Interviewer: How does a nanobody grip a surface that mixes exposed aromatic rings, charged side chains and strand backbone? That is the problem at this site on the CRISPR-associated endoribonuclease Cas2 from a Leptospiraceae bacterium.

The target sequence: MKNLWIISYDISNPKRLRKVAKFLEGYGTRIQESVFKVYVNDRDIEKIKWELTKKIEEIDSIFYFRFCNSCAERIQNQNPKLFQFDKDLTFRIF

The starting nanobody: EVQLVESGGGVVQPGGSLRLSCAASGSSVSENDNAWYRQAPGKQRELVALIFTSDFAGSADSVKGRFTISRVNAKDTVYLQMNSLRPEDTALYYCYMQRQRGFILSKYWGQGTLVTVSS

This is the structural model for those sequences.
Amino acid sequence: MKNLWIISYDISNPKRLRKVAKFLEGYGTRIQESVFKVYVNDRDIEKIKWELTKKIEEIDSIFYFRFCNSCAERIQNQNPKLFQFDKDLTFRIF
Amino acid sequence: EVQLVESGGGVVQPGGSLRLSCAASGSSVSENDNAWYRQAPGKQRELVALIFTSDFAGSADSVKGRFTISRVNAKDTVYLQMNSLRPEDTALYYCYMQRQRGFILSKYWGQGTLVTVSS
Repeated sequence: MKNLWIISYDISNPKRLRKVAKFLEGYGTRIQESVFKVYVNDRDIEKIKWELTKKIEEIDSIFYFRFCNSCAERIQNQNPKLFQFDKDLTFRIF
Repeated sequence: EVQLVESGGGVVQPGGSLRLSCAASGSSVSENDNAWYRQAPGKQRELVALIFTSDFAGSADSVKGRFTISRVNAKDTVYLQMNSLRPEDTALYYCYMQRQRGFILSKYWGQGTLVTVSS
């Protein structure tokens, strides 16, 4: 079962920041400067957490926010075309 | 107050084995991600192995196949089994625990246990 996850990070070093962002682009979409959305199952979020842990240092922080689908549908955005959640989004690639 | 106390470090010959233990108090190991880090003299601290609350576990490439992290929730203890030890594994080994509760991310470190691999 897949769920929406919002991954928010605060990484001070530019090289580590680029590595984290590049990695996350393989799983989902940037919605803010240091915020990504991904739509993944529990196994894939564990893999993401593992790979991100290898890329960061102690002073860096990453939050992982899991949303049930009904809660995800209620996420509001001052610019709606910039952030959209729909179970039929492109992350459901064949 | 969360405390992490490492034990099991010592001197061992190349090719030998050690088992490190990390006893946690003030927070349950089952509710936290747990890890081992190490720091050799003159080097940056590096991740060695991590186990998530789900029991998903992984080891860094430098120790893959040789080191295994585990935990026993009933003992509030995290372990690092270290096999096929090499001189480059010589370091101060730290137990680490982190927990996200909503918007709070808490991080805890032990004091470290020294592992020396030498002939």

Designer: It needs nonpolar surfaces against the rings and partners for the polar groups. The target offers E46, K49, W50, T53 and K54 in helix, E58 and D60 in a loop, and S61 through F65 in a strand. All structures and binding effects here are computed, not measured. Numbering is sequential along each chain, with no antibody scheme.

Interviewer: The first step changes the binder's CDR2 and CDR3 with F52L/L105T. What happens?

Designer: The modelled interface deteriorates sharply. Originally F52 rests against the target's E46, K49 and W50, and L105 against its S61 and F63. The variant has no reliable placement, and either swap could be responsible.

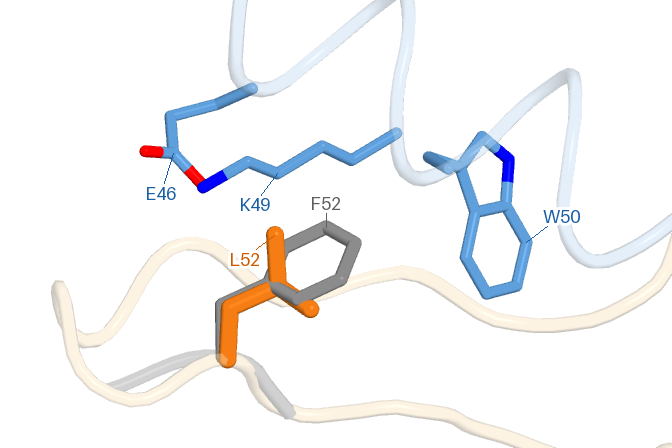
F52L beside target E46, K49 and W50, with the old side chain gray, the new one orange and target residues blue. Throughout, dashed lines are the polar contacts of just the one model drawn; the discussion ignores those that don't recur across predictions.

Interviewer: What about G58R/F103I, in the same loops?

Designer: It comes out level in the prediction. The binder's R58 lies against target W50, which glycine only grazed, and I103 keeps the contact with target F65. But the binder's F56 loses W50, and its W109 loses a hydrogen bond to target E58, so gains and losses may cancel. Neither swap stays.

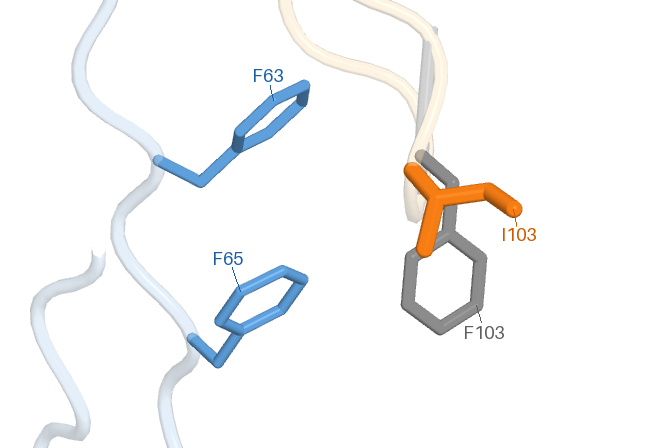
F103I with target F63 and F65.

Interviewer: And G58K/K107H?

Designer: That is computed to be highly unfavorable, with no dependable bound structure. CDR3's K107 normally hydrogen-bonds to the backbone of target E58 and D60. Shorter, mostly neutral histidine may not reach, though the other swap could contribute.

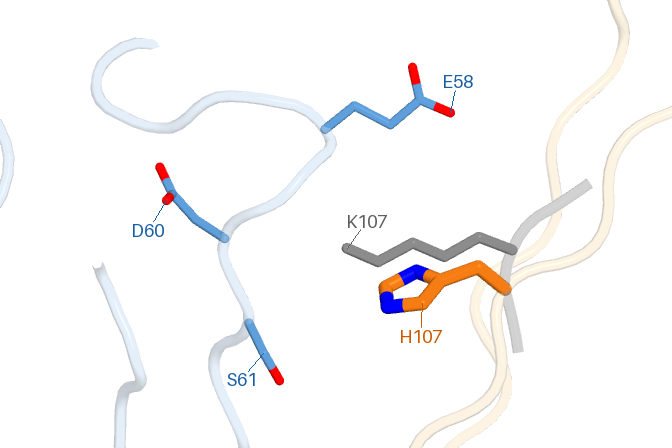
K107H near target E58, D60 and S61.

Interviewer: How does F52S/K107Y fare?

Designer: It falls far behind in the prediction, and its position on the target is uncertain. Serine removes most of the nonpolar surface at binder position 52, while tyrosine removes the charge at 107. Their effects can't be separated.

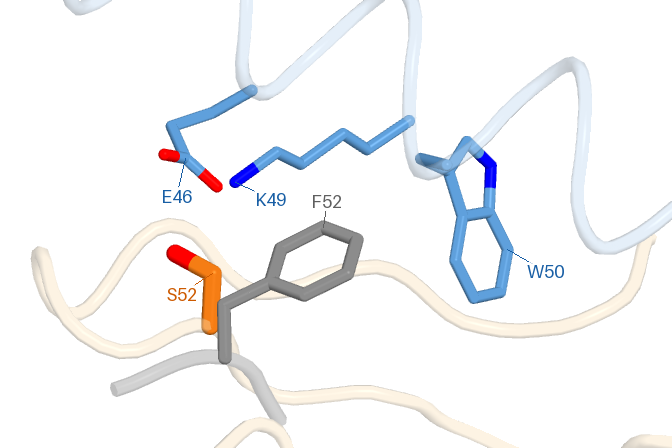
F52S with target E46, K49 and W50.

Interviewer: What does F52L do alone?

Designer: It is predicted to boost binding and becomes the current lead. Leucine keeps target E46 and K49, whose side chains have nonpolar stems, but gives up W50. It may simply fit better than the ring. This also casts suspicion on L105T in the first step.

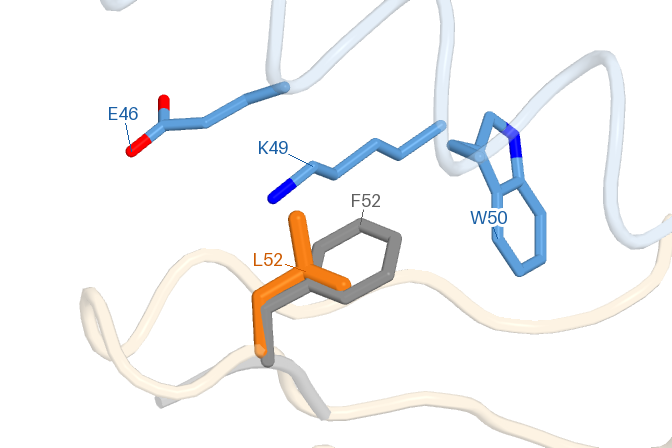
F52L against target E46, K49 and W50.

Interviewer: With that in place, what about F103W in CDR3?

Designer: The modelled interaction is essentially unchanged. Both rings meet target F65, and the larger one finds no new partner. The current lead keeps phenylalanine.

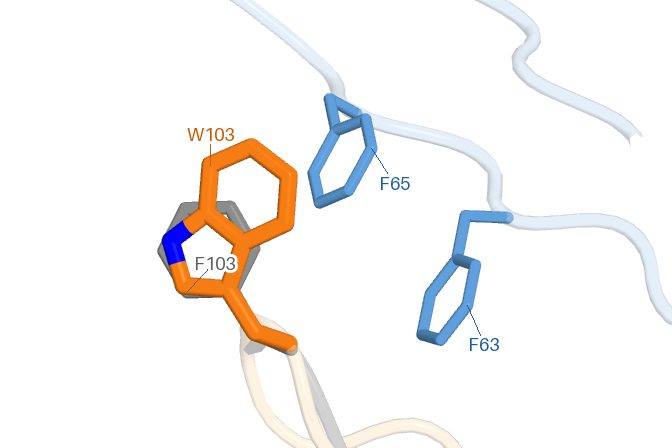
F103W beside target F63 and F65.

Interviewer: And Q100F/I104F, also in CDR3?

Designer: The modelled interaction gets much weaker, with no trustworthy placement. The binder's Q100 sits against the target strand and hydrogen-bonds to Y64's backbone, which a phenylalanine side chain cannot do. Its I104 only brushes target F63, and a ring there might add crowding.

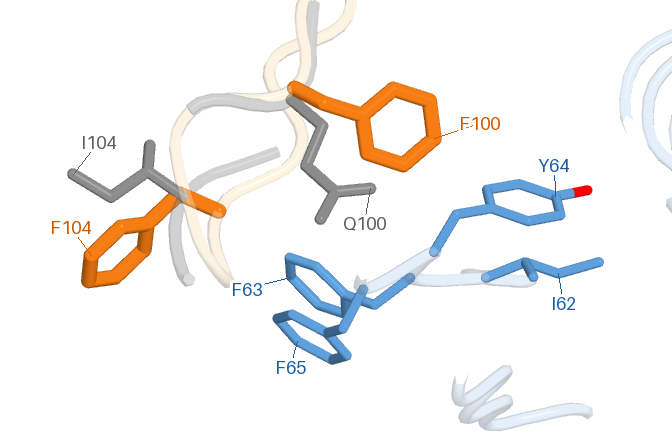
Q100F/I104F laid onto the earlier design's pose, with target I62, F63, Y64 and F65.

Interviewer: Where does F56E/L105V land?

Designer: Far behind in the prediction, without a settled binding position. CDR2's F56 covers target E46 and W50, so glutamate would put like charges together. Valine might also fall short of the target strand that L105 reaches.

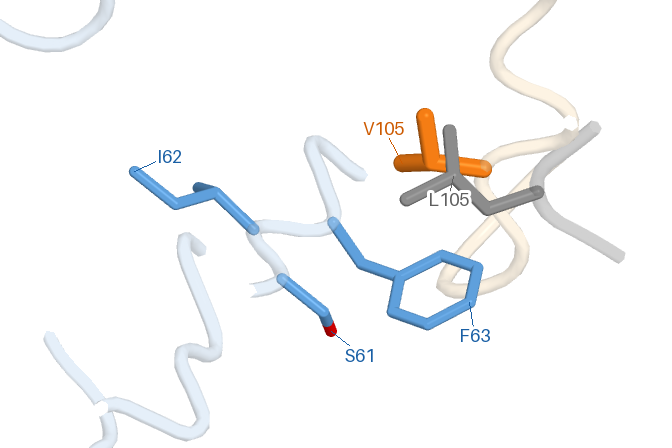
L105V laid onto the earlier design's pose, with target S61, I62 and F63.

Interviewer: What of two aromatic swaps, S59W/L105Y?

Designer: They are predicted to diminish binding greatly, and the complex is unresolved. CDR2's S59 just skims target W50, while L105 nestles against target S61 and F63. Either large ring might be hard to accommodate.

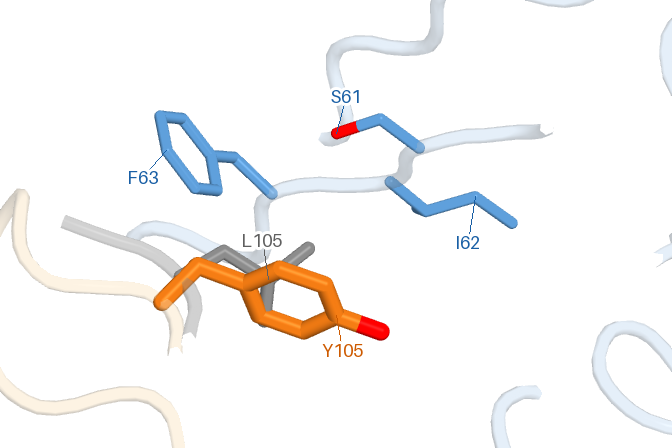
L105Y near target S61, I62 and F63.

Interviewer: How about S28K/S59V, in CDR1 and CDR2?

Designer: The modelled interface improves, and both swaps join the current lead. Binder position 28 has no consistent target partner before or after, and valine skims target W50 as serine did. The contacts don't explain the gain.

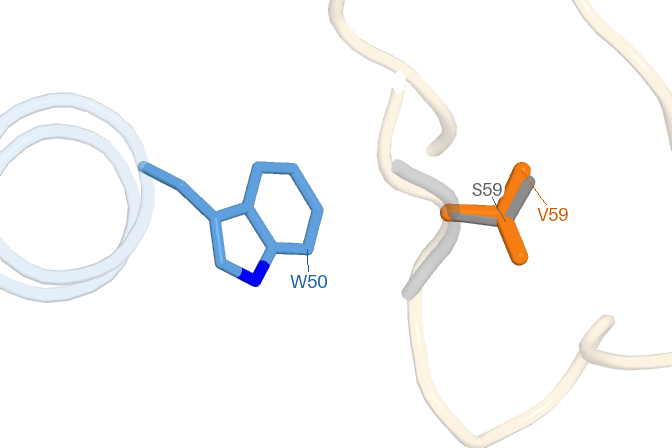
S59V beside target W50, with the old binder laid onto the new pose.

Interviewer: What follows from G58E/L105N?

Designer: The pair is computed to be strongly unfavorable, and no convincing arrangement emerges. Asparagine puts a polar amide where leucine met target F63, plausibly a poor match. Glutamate adds bulk and charge near target W50, so the cause is ambiguous.

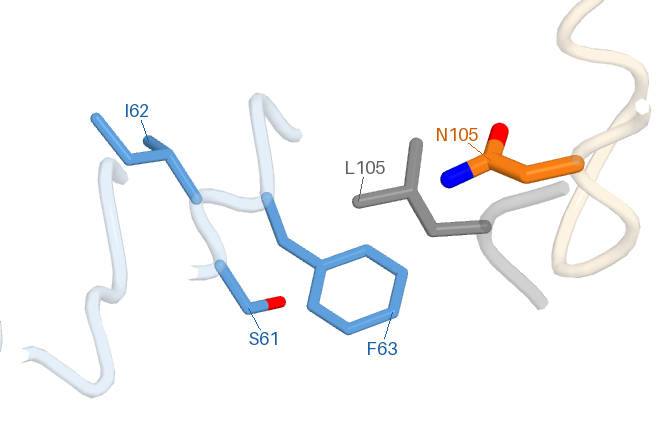
L105N with target S61, I62 and F63.

Interviewer: And K107A by itself?

Designer: The modelled interaction gets far weaker. Alanine loses the hydrogen bonds to the backbone of target E58 and D60 and makes no lasting contact instead. This isolates the lysine: its long, charged side chain appears to anchor CDR3, consistent with the histidine and tyrosine variants.

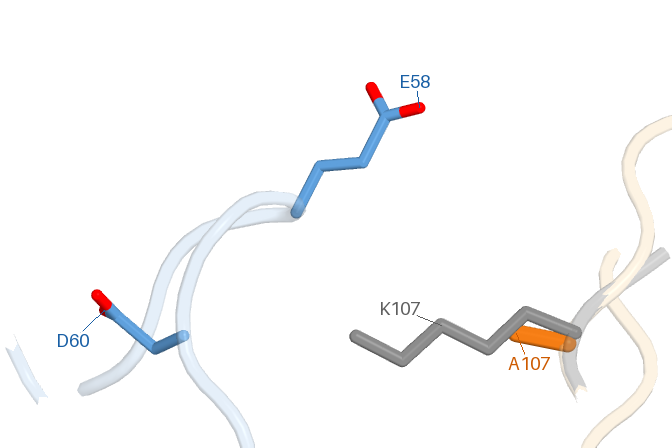
K107A near target E58 and D60.

Interviewer: What does K28I/L105K give?

Designer: The modelled interface deteriorates badly. Binder position 28 still has no regular partner. K105 keeps target F63 and gains a hydrogen bond to I62's backbone, but loses S61. Partly burying a charge may cost more than that bond repays, though K28I could also matter.

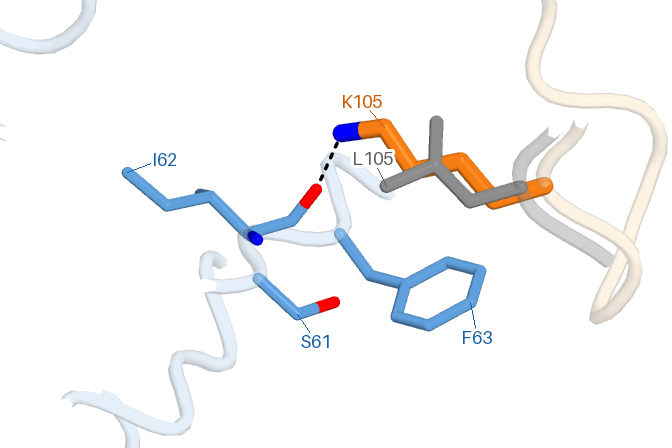
L105K beside target S61, I62 and F63.

Interviewer: How does F103W behave on the current lead?

Designer: It again comes out about even in the prediction and is not kept. Tryptophan meets target F65 just as phenylalanine does, suggesting that extra ring area adds little here.

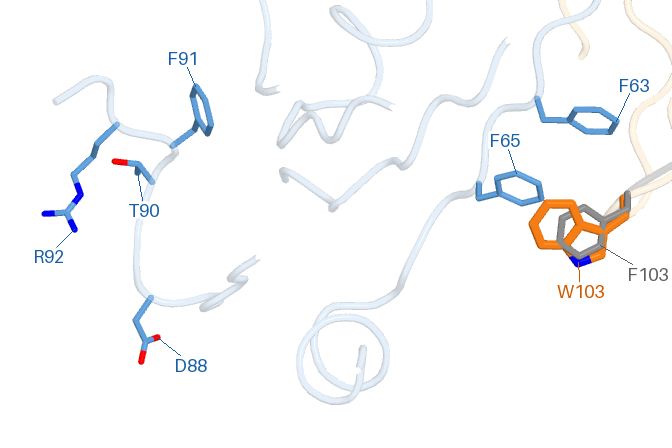
F103W with target F63, F65, D88, T90, F91 and R92.

Interviewer: And V59I/R101E, in CDR2 and CDR3?

Designer: That comes out ahead in the prediction and becomes the current lead. Isoleucine still only grazes target W50, and binder position 101 has no persistent partner with either charge. Loop shape or overall electrostatics could be involved, but the contacts give no explanation.

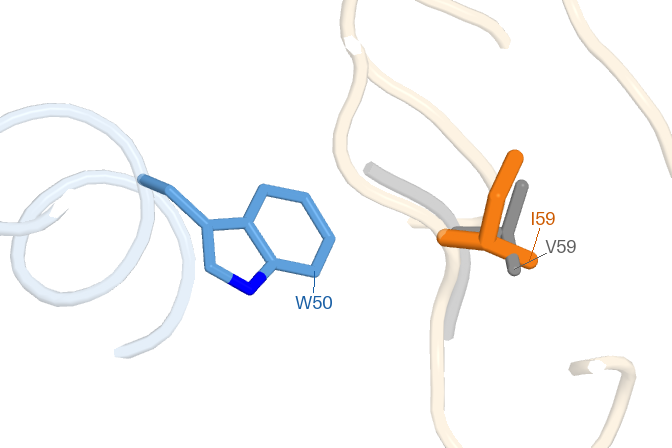
V59I beside target W50.

Interviewer: What about L50A/F56M in CDR2?

Designer: It is predicted to diminish binding severely. The binder's L50 spans target W50 and T53, whereas alanine keeps only W50. M56 holds target E46 but trades W50 for K47. Framework R45 gains a salt bridge to target E58, which apparently cannot offset the thinner nonpolar cover.

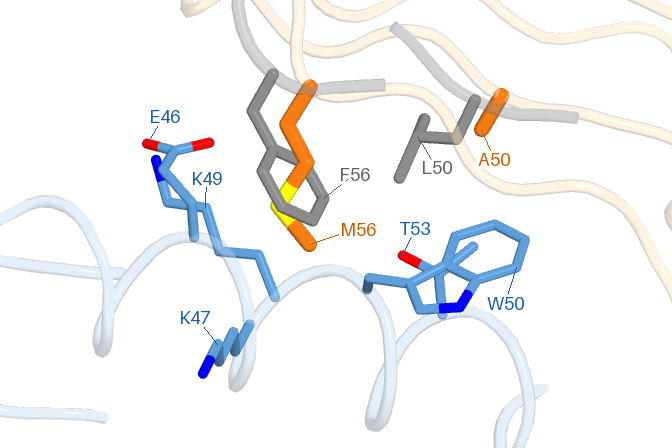
L50A/F56M with target E46, K47, K49, W50 and T53.

Interviewer: Which design is best overall?

Designer: The one carrying S28K/F52L/S59I/R101E. It comes out far ahead of the start in the prediction, with a confidently modelled interface.

Its sequence: EVQLVESGGGVVQPGGSLRLSCAASGSKVSENDNAWYRQAPGKQRELVALILTSDFAGIADSVKGRFTISRVNAKDTVYLQMNSLRPEDTALYYCYMQRQEGFILSKYWGQGTLVTVSS

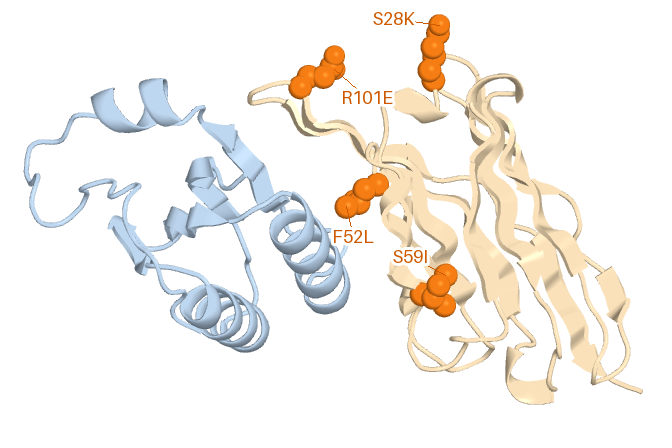
The final complex, with the target pale blue, the binder pale orange and side chains that differ from the start as orange spheres.

Interviewer: So what does this target want from a binder?

Designer: On the target helix, the predictions favor nonpolar cover: the binder's L47, L50 and F56 around W50, and leucine over phenylalanine at 52, against E46 and K49. The binder's S54 adds a hydrogen bond to E46.

Along the target strand, they favor a hydrophobic residue at binder position 103 against F65, with some latitude in size, and leucine at 105 against S61 and F63. Every variant replacing that leucine falls far behind in the prediction, though each carries a second swap.

The polar anchors are the binder's Q100 to the backbone of target Y64, framework W109 to target E58, and, best supported, K107 to the backbone of target E58 and D60. The binder's K28, I59 and E101 arrive in favorable pairs, with their separate roles unknown.

Above all, the predictions favor keeping K107. More tentatively, they argue against replacing L105, losing Q100's hydrogen bond, or stripping nonpolar cover from the target's W50 and T53 by changing binder positions 50 and 56.